Substitutions in an antibody Fv designed against the HicA toxin

The target was the HicA toxin of a Microbacteriaceae toxin-antitoxin system.

Target sequence: MAAPQNITPDSRQILDQIEYHATTHKIGWNDLVTMLKEVAEVEESHGGGKIDVHLGNQRLEIRRPDGVPVSEATVLEVRRMFKHAGWMG

Starting Fv, numbered sequentially along each chain (H: heavy, L: light; target residues carry no prefix): VH: QVQLQQSGPEDVKPGASVKISCKASGYSSDESFLAWNWVKQSPGKGLEWLAHIEDDGDINYNPSLKSRATLTVDKSSSTVYLELRSLTSEDSSVYYCARVGLDPSETLYVYWGQGTTVTVSS VL: DIVMTQTPSSLPVSLGDQASISCRSSQSLVRGFSTIKLEWYLQKPGQSPKLLIYKVSNRASGVPDRFSGSGSGTDFTLKISRVEAEDLGIYYCFQHSYKPGTFGAGTKLELK

Predicted complex (target, then binder):
């Protein structure tokens, strides 16, 4: 499956942070969700507290954190999803 | 300043195994870890990437190792190991560990150990 | 495996010269959203390698601005604007956009 070509500059920055800076960057929920909608199928819960991300045969459920940034664990799960798609090395 | 100290030289016979250690010290809590790498260099020759473990735990090996290598990490002692089995004369080389990270300004650095010479001779 | 072809194999210079080293990959290093993981290393005699450039064009910590990297796809270049004695040694390009990571054969920067 080919990676999407039309990634906004803001989402490109989030992708770079996921690839290289998972432990030092503070990625906000809204920025993460916006980026994921550009590259995958995203279903949001009614209250916006949860998303289901579908990429090919992969599925990842992410809950909105109580704090501002998403957890390191969440960032690494997203990175792993992209690695399995062949979109990150 | 991060320093990597590798175990000492190995003089072994064909068919033997070696386990090289590489211990990191001197880094601060403000630095972030990205990967450990192992790299081989024969005297007077170029560099060959052997293996790495990334910050997500993903381990990859060069197929040239033909499944004869195992990379392990002891997180409590900040030590990475490379075990090489069924050694031949083609394995005689200097083996480097390298640690990849980000400094506090998020600029990438790579620190290298001093190298471990492995000599395989009959 | 991606083959990294470096040219030239030896580059004689005078101090103060501009130097340019080429690295060409056997296939494009573009991979999905991933940054192009192309690095340049310098190894001086008796020393471990030292990172100069990562992600094609980013200088590593402490690397002087006389070093610059550029390129895309399959063609990559390291430039040294004014060679100093401390710059002499063997330069390697390295890609790890695809596994296994692979080094070029090296370019020896040496005095005429």

All structures and outcomes described here came from computational prediction, and no affinity was measured.

The first mutant, with glutamate in place of L:Arg31 and proline in place of L:Thr35, was a poorer predicted binder than the starting Fv, which remained the working design. The arginine had hydrogen-bonded to the Gly86 backbone and rested against Met88 and Gly89, whereas glutamate bonded only to the Gly89 backbone. Proline, which has neither an amide hydrogen nor a hydroxyl, lost the threonine's hydrogen bonds to Glu19.

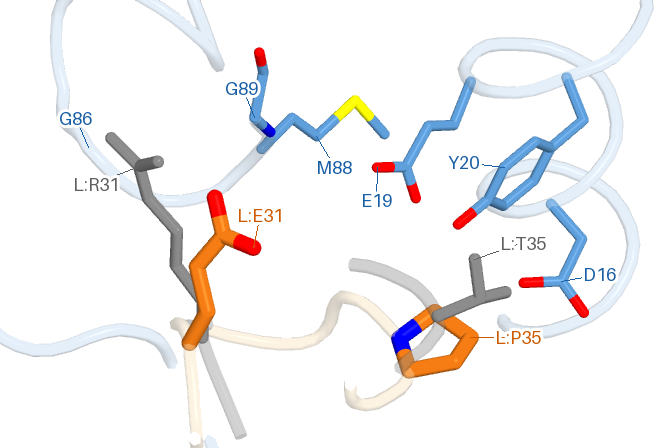
Glutamate in place of L:Arg31 and proline in place of L:Thr35 near Glu19, Gly86 and Gly89, with old side chains gray, new ones orange and target residues blue. Only one of the repeated predictions is pictured each time, with dashes for its possible hydrogen bonds; only those that persist from model to model count as bonds in the text.

Tyrosine in place of H:Val100 and phenylalanine in place of L:Thr35 gave a better predicted binder, which became the working design. Neither residue at H:100 made steady contact with the target. Phenylalanine exchanged the hydrogen bonds to Glu19 for broader packing against Asp16, Glu19, Tyr20 and Met88, while L:Gly32 and L:Ser34 gained hydrogen bonds to Gln5. The ring plausibly suited this surface, although its effect was not isolated.

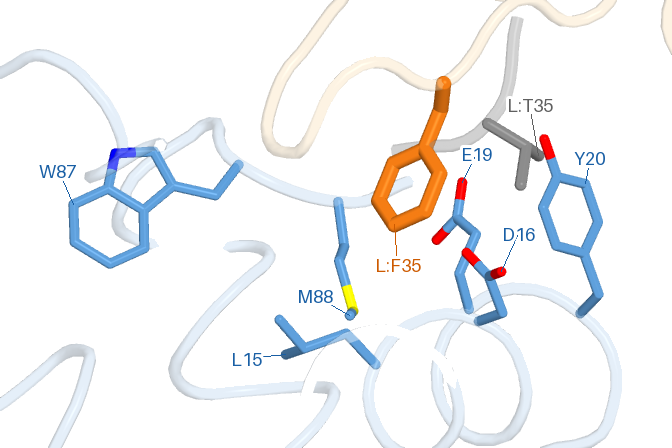
Phenylalanine in place of L:Thr35, beside Asp16, Glu19, Tyr20 and Met88.

With valine in place of H:Leu102 and threonine in place of L:Gly32, the Fv was a poorer predicted binder than the working design. The shorter valine lost the leucine's contact with His21. Threonine reached Ala3, Arg12 and Trp87, but the loop's hydrogen bonds to Gln5 disappeared.

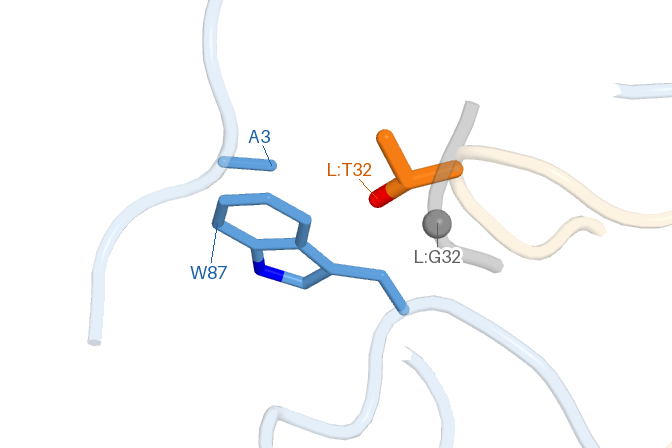
Threonine in place of L:Gly32, with Ala3 and Trp87.

Histidine in place of L:Ile36 and tyrosine in place of L:Lys37 made a much poorer predicted binder. Position L:36 had little contact before or after. Tyrosine hydrogen-bonded to Glu19 but lost the lysine's salt bridge to it and the packing against Tyr20, suggesting that a positive charge was useful here.

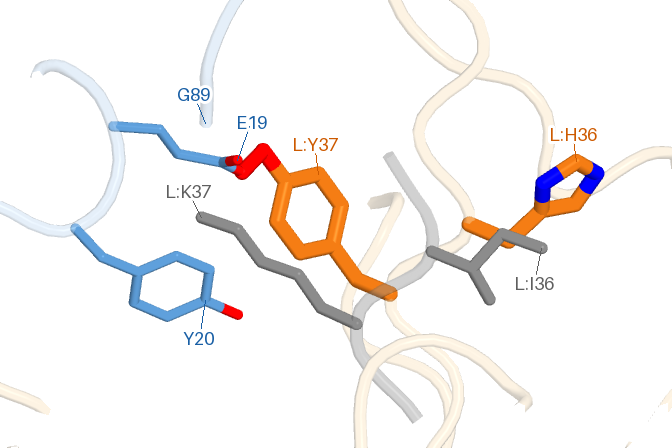
Histidine in place of L:Ile36 and tyrosine in place of L:Lys37, with Glu19 and Tyr20.

The mutant carrying methionine in place of H:Asp56 and isoleucine in place of L:Gly32 was a far poorer predicted binder. Its complex could not be modelled reliably, so the new contacts were unknown. Removing the aspartate's salt bridge to Lys83, or crowding the loop where glycine had bonded to Gln5, might have been responsible.

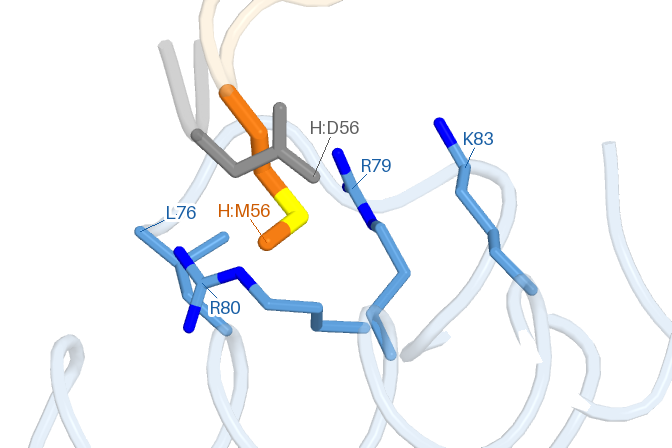
Methionine in place of H:Asp56, shown with Arg79, Arg80 and Lys83.

Pairing glutamate in place of L:Arg31 with tyrosine in place of L:Lys99 produced a much poorer predicted binder. Tyrosine gained a hydrogen bond to the Gly89 backbone, but glutamate merely grazed the segment where arginine had bonded to Gly86 and Gly89. A carboxylate cannot donate hydrogen bonds to backbone carbonyls, which probably contributed.

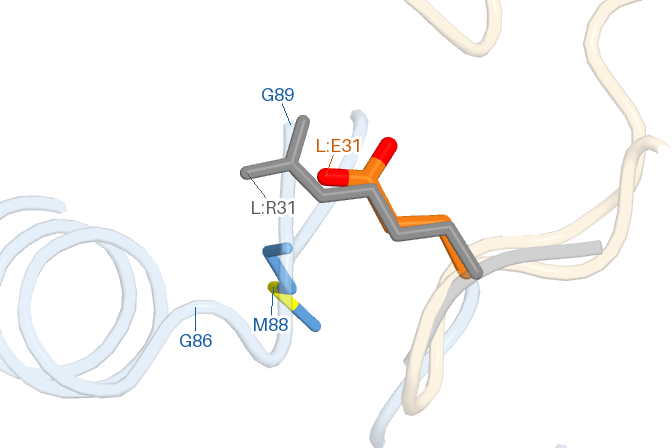
Glutamate in place of L:Arg31, near Gly86, Met88 and Gly89.

Valine in place of H:Ser32, together with threonine in place of H:Glu54, yielded a poorer predicted binder. Valine settled against Thr24, where serine had only brushed Thr23. This apparently did not compensate for the glutamate's salt bridge to Lys83, which the short, neutral threonine could not form.

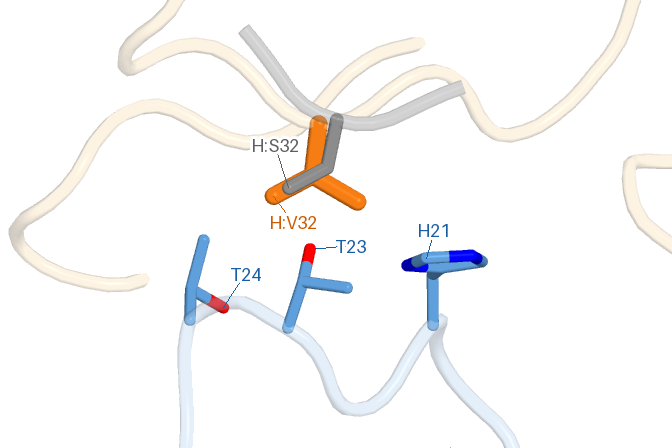
Valine in place of H:Ser32, with His21, Thr23 and Thr24.

A mutant with aspartate in place of H:Ser32 and tryptophan in place of L:Phe33 was a poorer predicted binder. Aspartate made only glancing contact. Tryptophan occupied the phenylalanine's hydrophobic pocket, lined by Ala3, Pro4, Ile7, Leu15, Val39 and Trp87, and added hydrogen bonds to the Pro4 and Trp87 backbones. However, L:Arg31 lost its bond to Gly89 and L:Gly32 its bond to Gln5, perhaps because the larger ring displaced the loop.

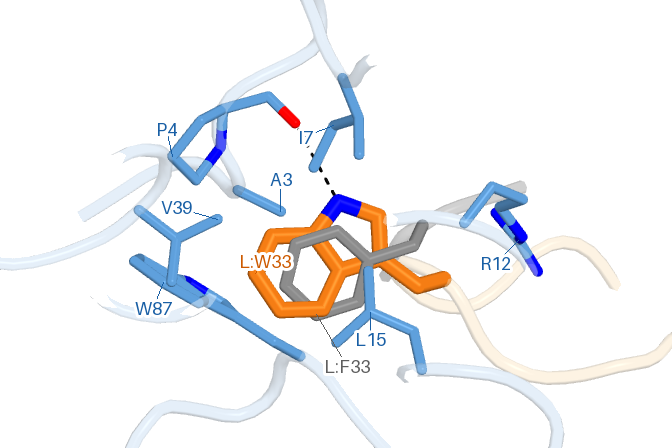
Tryptophan in place of L:Phe33, among Pro4, Ile7, Leu15, Val39 and Trp87.

Tryptophan in place of H:Leu34 and tyrosine in place of L:Phe33 resulted in a poorer predicted binder. Tryptophan engaged Tyr20 more fully than leucine had and bonded to the Glu19 backbone, while tyrosine kept most of the pocket contacts. The Fv nevertheless shifted on the target, and the light chain lost hydrogen bonds to Gln5 and Gly89.

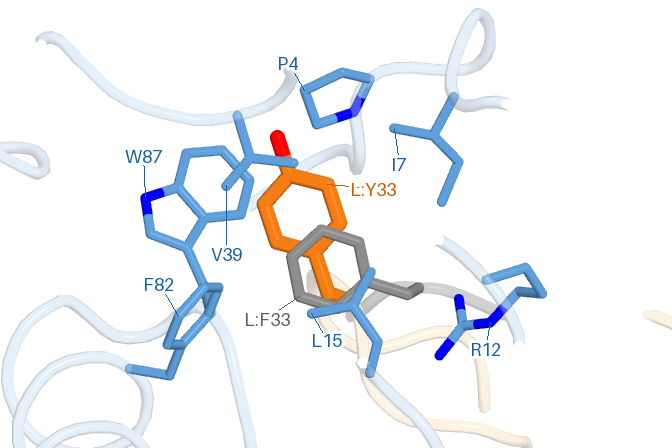
Tyrosine in place of L:Phe33, among Ile7, Leu15, Val39, Phe82 and Trp87.

When leucine in place of H:Phe33 accompanied tryptophan in place of L:Phe33, the result was a much poorer predicted binder. Tryptophan made the same contacts as before, and bonds to Gln5 and Gly89 were again lost. H:Phe33 had only skimmed Thr23 and leucine made no steady contact, so the contacts did not readily explain the larger decline.

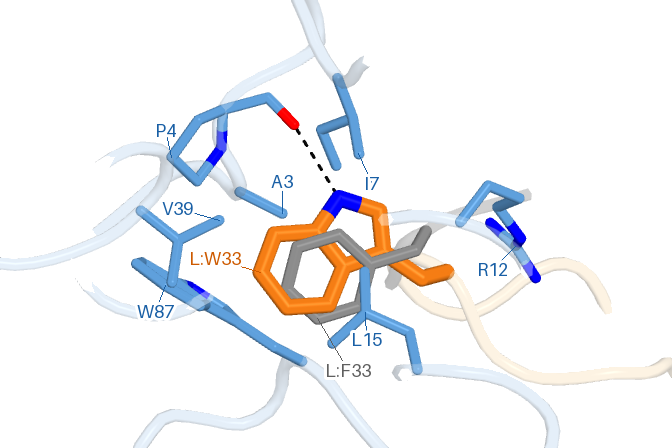
Tryptophan in place of L:Phe33, with Ala3, Pro4, Arg12 and Trp87.

Proline in place of H:Asp56 and tyrosine in place of L:Phe35 gave a far poorer predicted binder. Proline lay against Leu76, giving up the salt bridge to Lys83 and the backbone hydrogen bond to Arg80. Tyrosine retained contact with Glu19 and Tyr20 but not with Asp16 or Met88, so either substitution could have been costly.

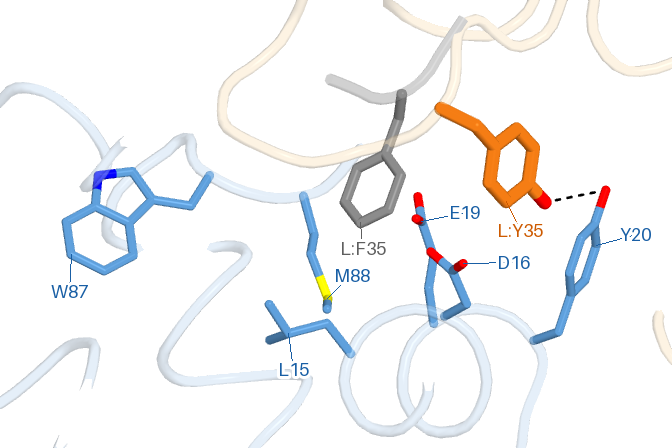
Tyrosine in place of L:Phe35, with Asp16, Glu19, Tyr20 and Met88.

With glutamine in place of H:Asp56 and methionine in place of L:Ile36, the mutant was a much poorer predicted binder. Glutamine, like proline, met Leu76 and lost the bonds to Arg80 and Lys83, while methionine lacked even the isoleucine's faint contact with Tyr20. This pointed to a need for negative charge at H:56, although an effect of L:36 on loop shape remained possible.

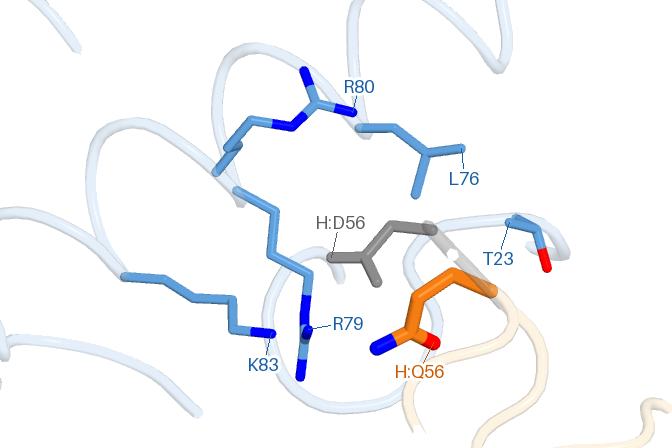
Glutamine in place of H:Asp56, with Leu76, Arg80 and Lys83.

Asparagine in place of H:Ala35 and aspartate in place of H:Glu54 made a better predicted binder, and both entered the working design. Asparagine scarcely reached Tyr20. Aspartate kept the salt bridge to Lys83 and added another to Arg79, while H:Asp56 formed one with Arg80. The shorter acid seemed to fit this basic helix more closely, though the asparagine may also have helped.

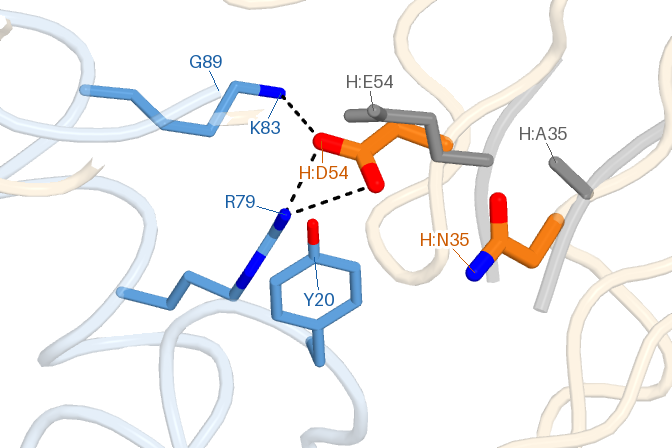
Aspartate in place of H:Glu54 and asparagine in place of H:Ala35, with Tyr20, Arg79 and Lys83.

The combination of serine in place of H:Leu102 and glycine in place of L:Ser34 was a better predicted binder and became the working design. Serine preserved the packing against His21 and added hydrogen bonds to His21 and Thr24, suggesting that a small hydroxyl suited this polar loop. Glycine gave up a hydrogen bond to Gln5. Elsewhere, H:Glu106 gained a bond to Gln17, despite approaching the similarly charged Asp16.

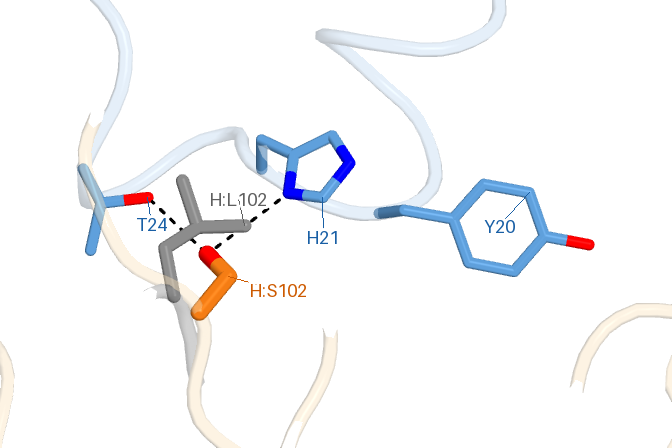
Serine in place of H:Leu102, with Tyr20, His21 and Thr24.

Isoleucine in place of H:Leu108 and histidine in place of L:Phe33 produced a much poorer predicted binder. Isoleucine lay against Tyr20 and His21 as leucine had. The smaller, more polar histidine was the likelier cause, since it stayed beside Trp87 and Met88 but lost Ala3, Pro4, Ile7, Leu15, Val39 and Phe82.

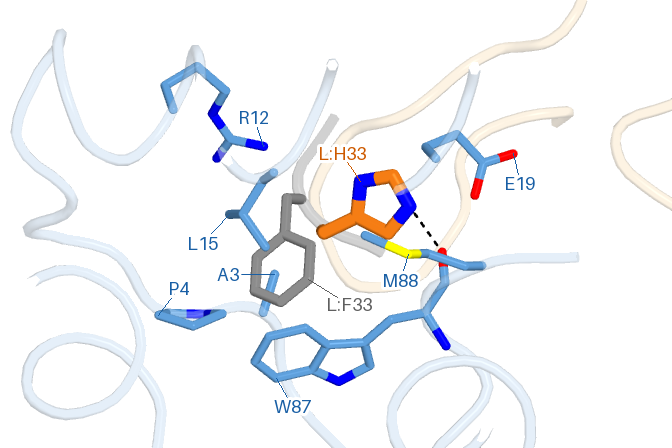
Histidine in place of L:Phe33, with Pro4, Leu15, Trp87 and Met88.

Introducing tyrosine in place of H:Glu106 and glycine in place of L:Phe33 led to a poorer predicted binder. Tyrosine offered only packing where glutamate had hydrogen-bonded to Gln17, His21 and His25. Glycine vacated the pocket, keeping just its backbone bond to Arg12. The Fv moved and neighbouring light-chain residues found new contacts with Gly86, Trp87 and Met88, which may have softened the loss.

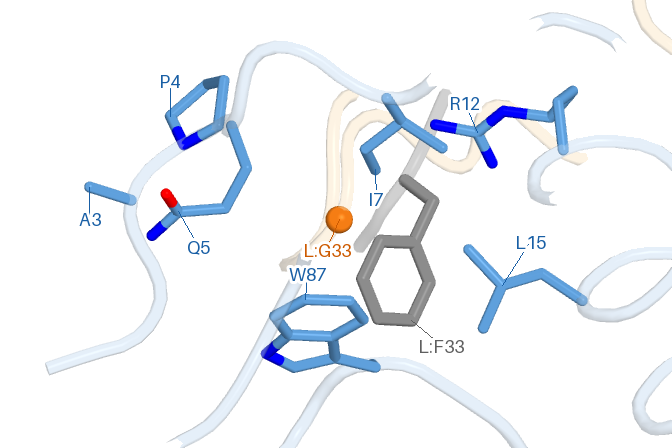
Glycine in place of L:Phe33, with Pro4, Ile7, Arg12, Leu15 and Trp87.

Leucine in place of H:Ser102, combined with glutamate in place of L:Arg31, gave a far poorer predicted binder. In a repositioned complex, leucine touched Thr23 and His25 without the serine's hydrogen bonds. Glutamate lost the arginine's bonds to the Gly86, Met88 and Gly89 backbones and lay near Glu19, where repulsion was likely.

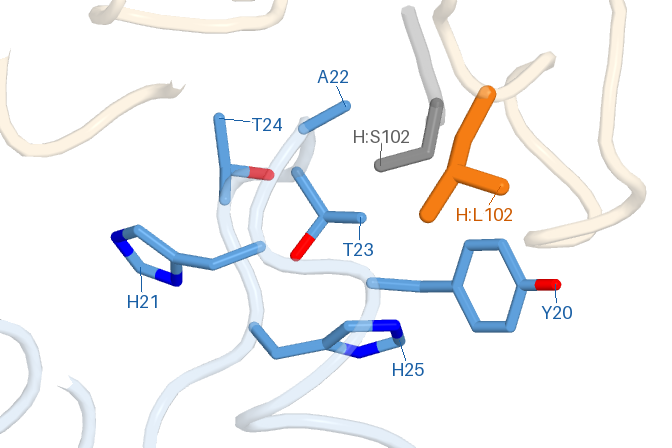
Leucine in place of H:Ser102, with His21, Thr23, Thr24 and His25.

The best design overall carried H:Asn35, H:Asp54, H:Tyr100, H:Ser102, L:Gly34 and L:Phe35. It was a far better predicted binder than the starting Fv, and its interface was modelled with confidence.

Final sequence: VH: QVQLQQSGPEDVKPGASVKISCKASGYSSDESFLNWNWVKQSPGKGLEWLAHIDDDGDINYNPSLKSRATLTVDKSSSTVYLELRSLTSEDSSVYYCARYGSDPSETLYVYWGQGTTVTVSS VL: DIVMTQTPSSLPVSLGDQASISCRSSQSLVRGFGFIKLEWYLQKPGQSPKLLIYKVSNRASGVPDRFSGSGSGTDFTLKISRVEAEDLGIYYCFQHSYKPGTFGAGTKLELK

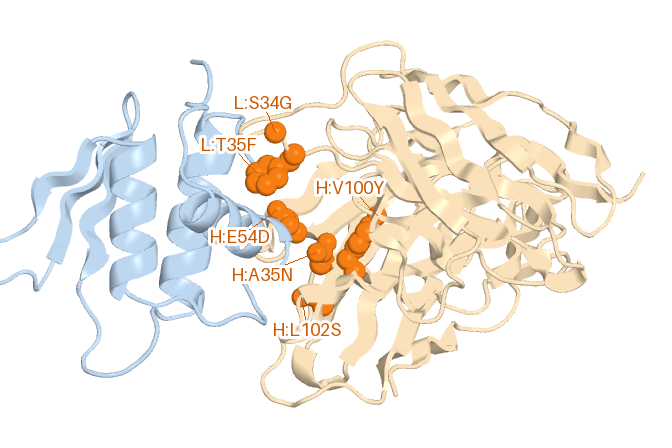
The whole final complex, with the target pale blue, the Fv pale orange and side chains that differ from the start as orange spheres.

Because substitutions came in pairs, preferences at single positions remained inferences. In the light chain, the predictions favored phenylalanine at L:33 for the hydrophobic pocket, phenylalanine at L:35 against Tyr20 and Met88, and glycine at L:32 beside Gln5. They also favored arginine at L:31 for the target's C-terminal backbone and lysine at L:37 opposite Glu19. In the heavy chain, they favored aspartates at H:54 and H:56, which with the unchanged H:Asp58 faced Arg79, Arg80 and Lys83, and hydrogen-bonding side chains at H:102 and H:106 for the loop from His21 to His25. The changes to avoid, according to the predictions, were glutamate at L:31, loss of charge at L:37, H:54 or H:56, branched residues at L:32, and larger, smaller or more polar replacements for L:Phe33, even when these added hydrogen bonds.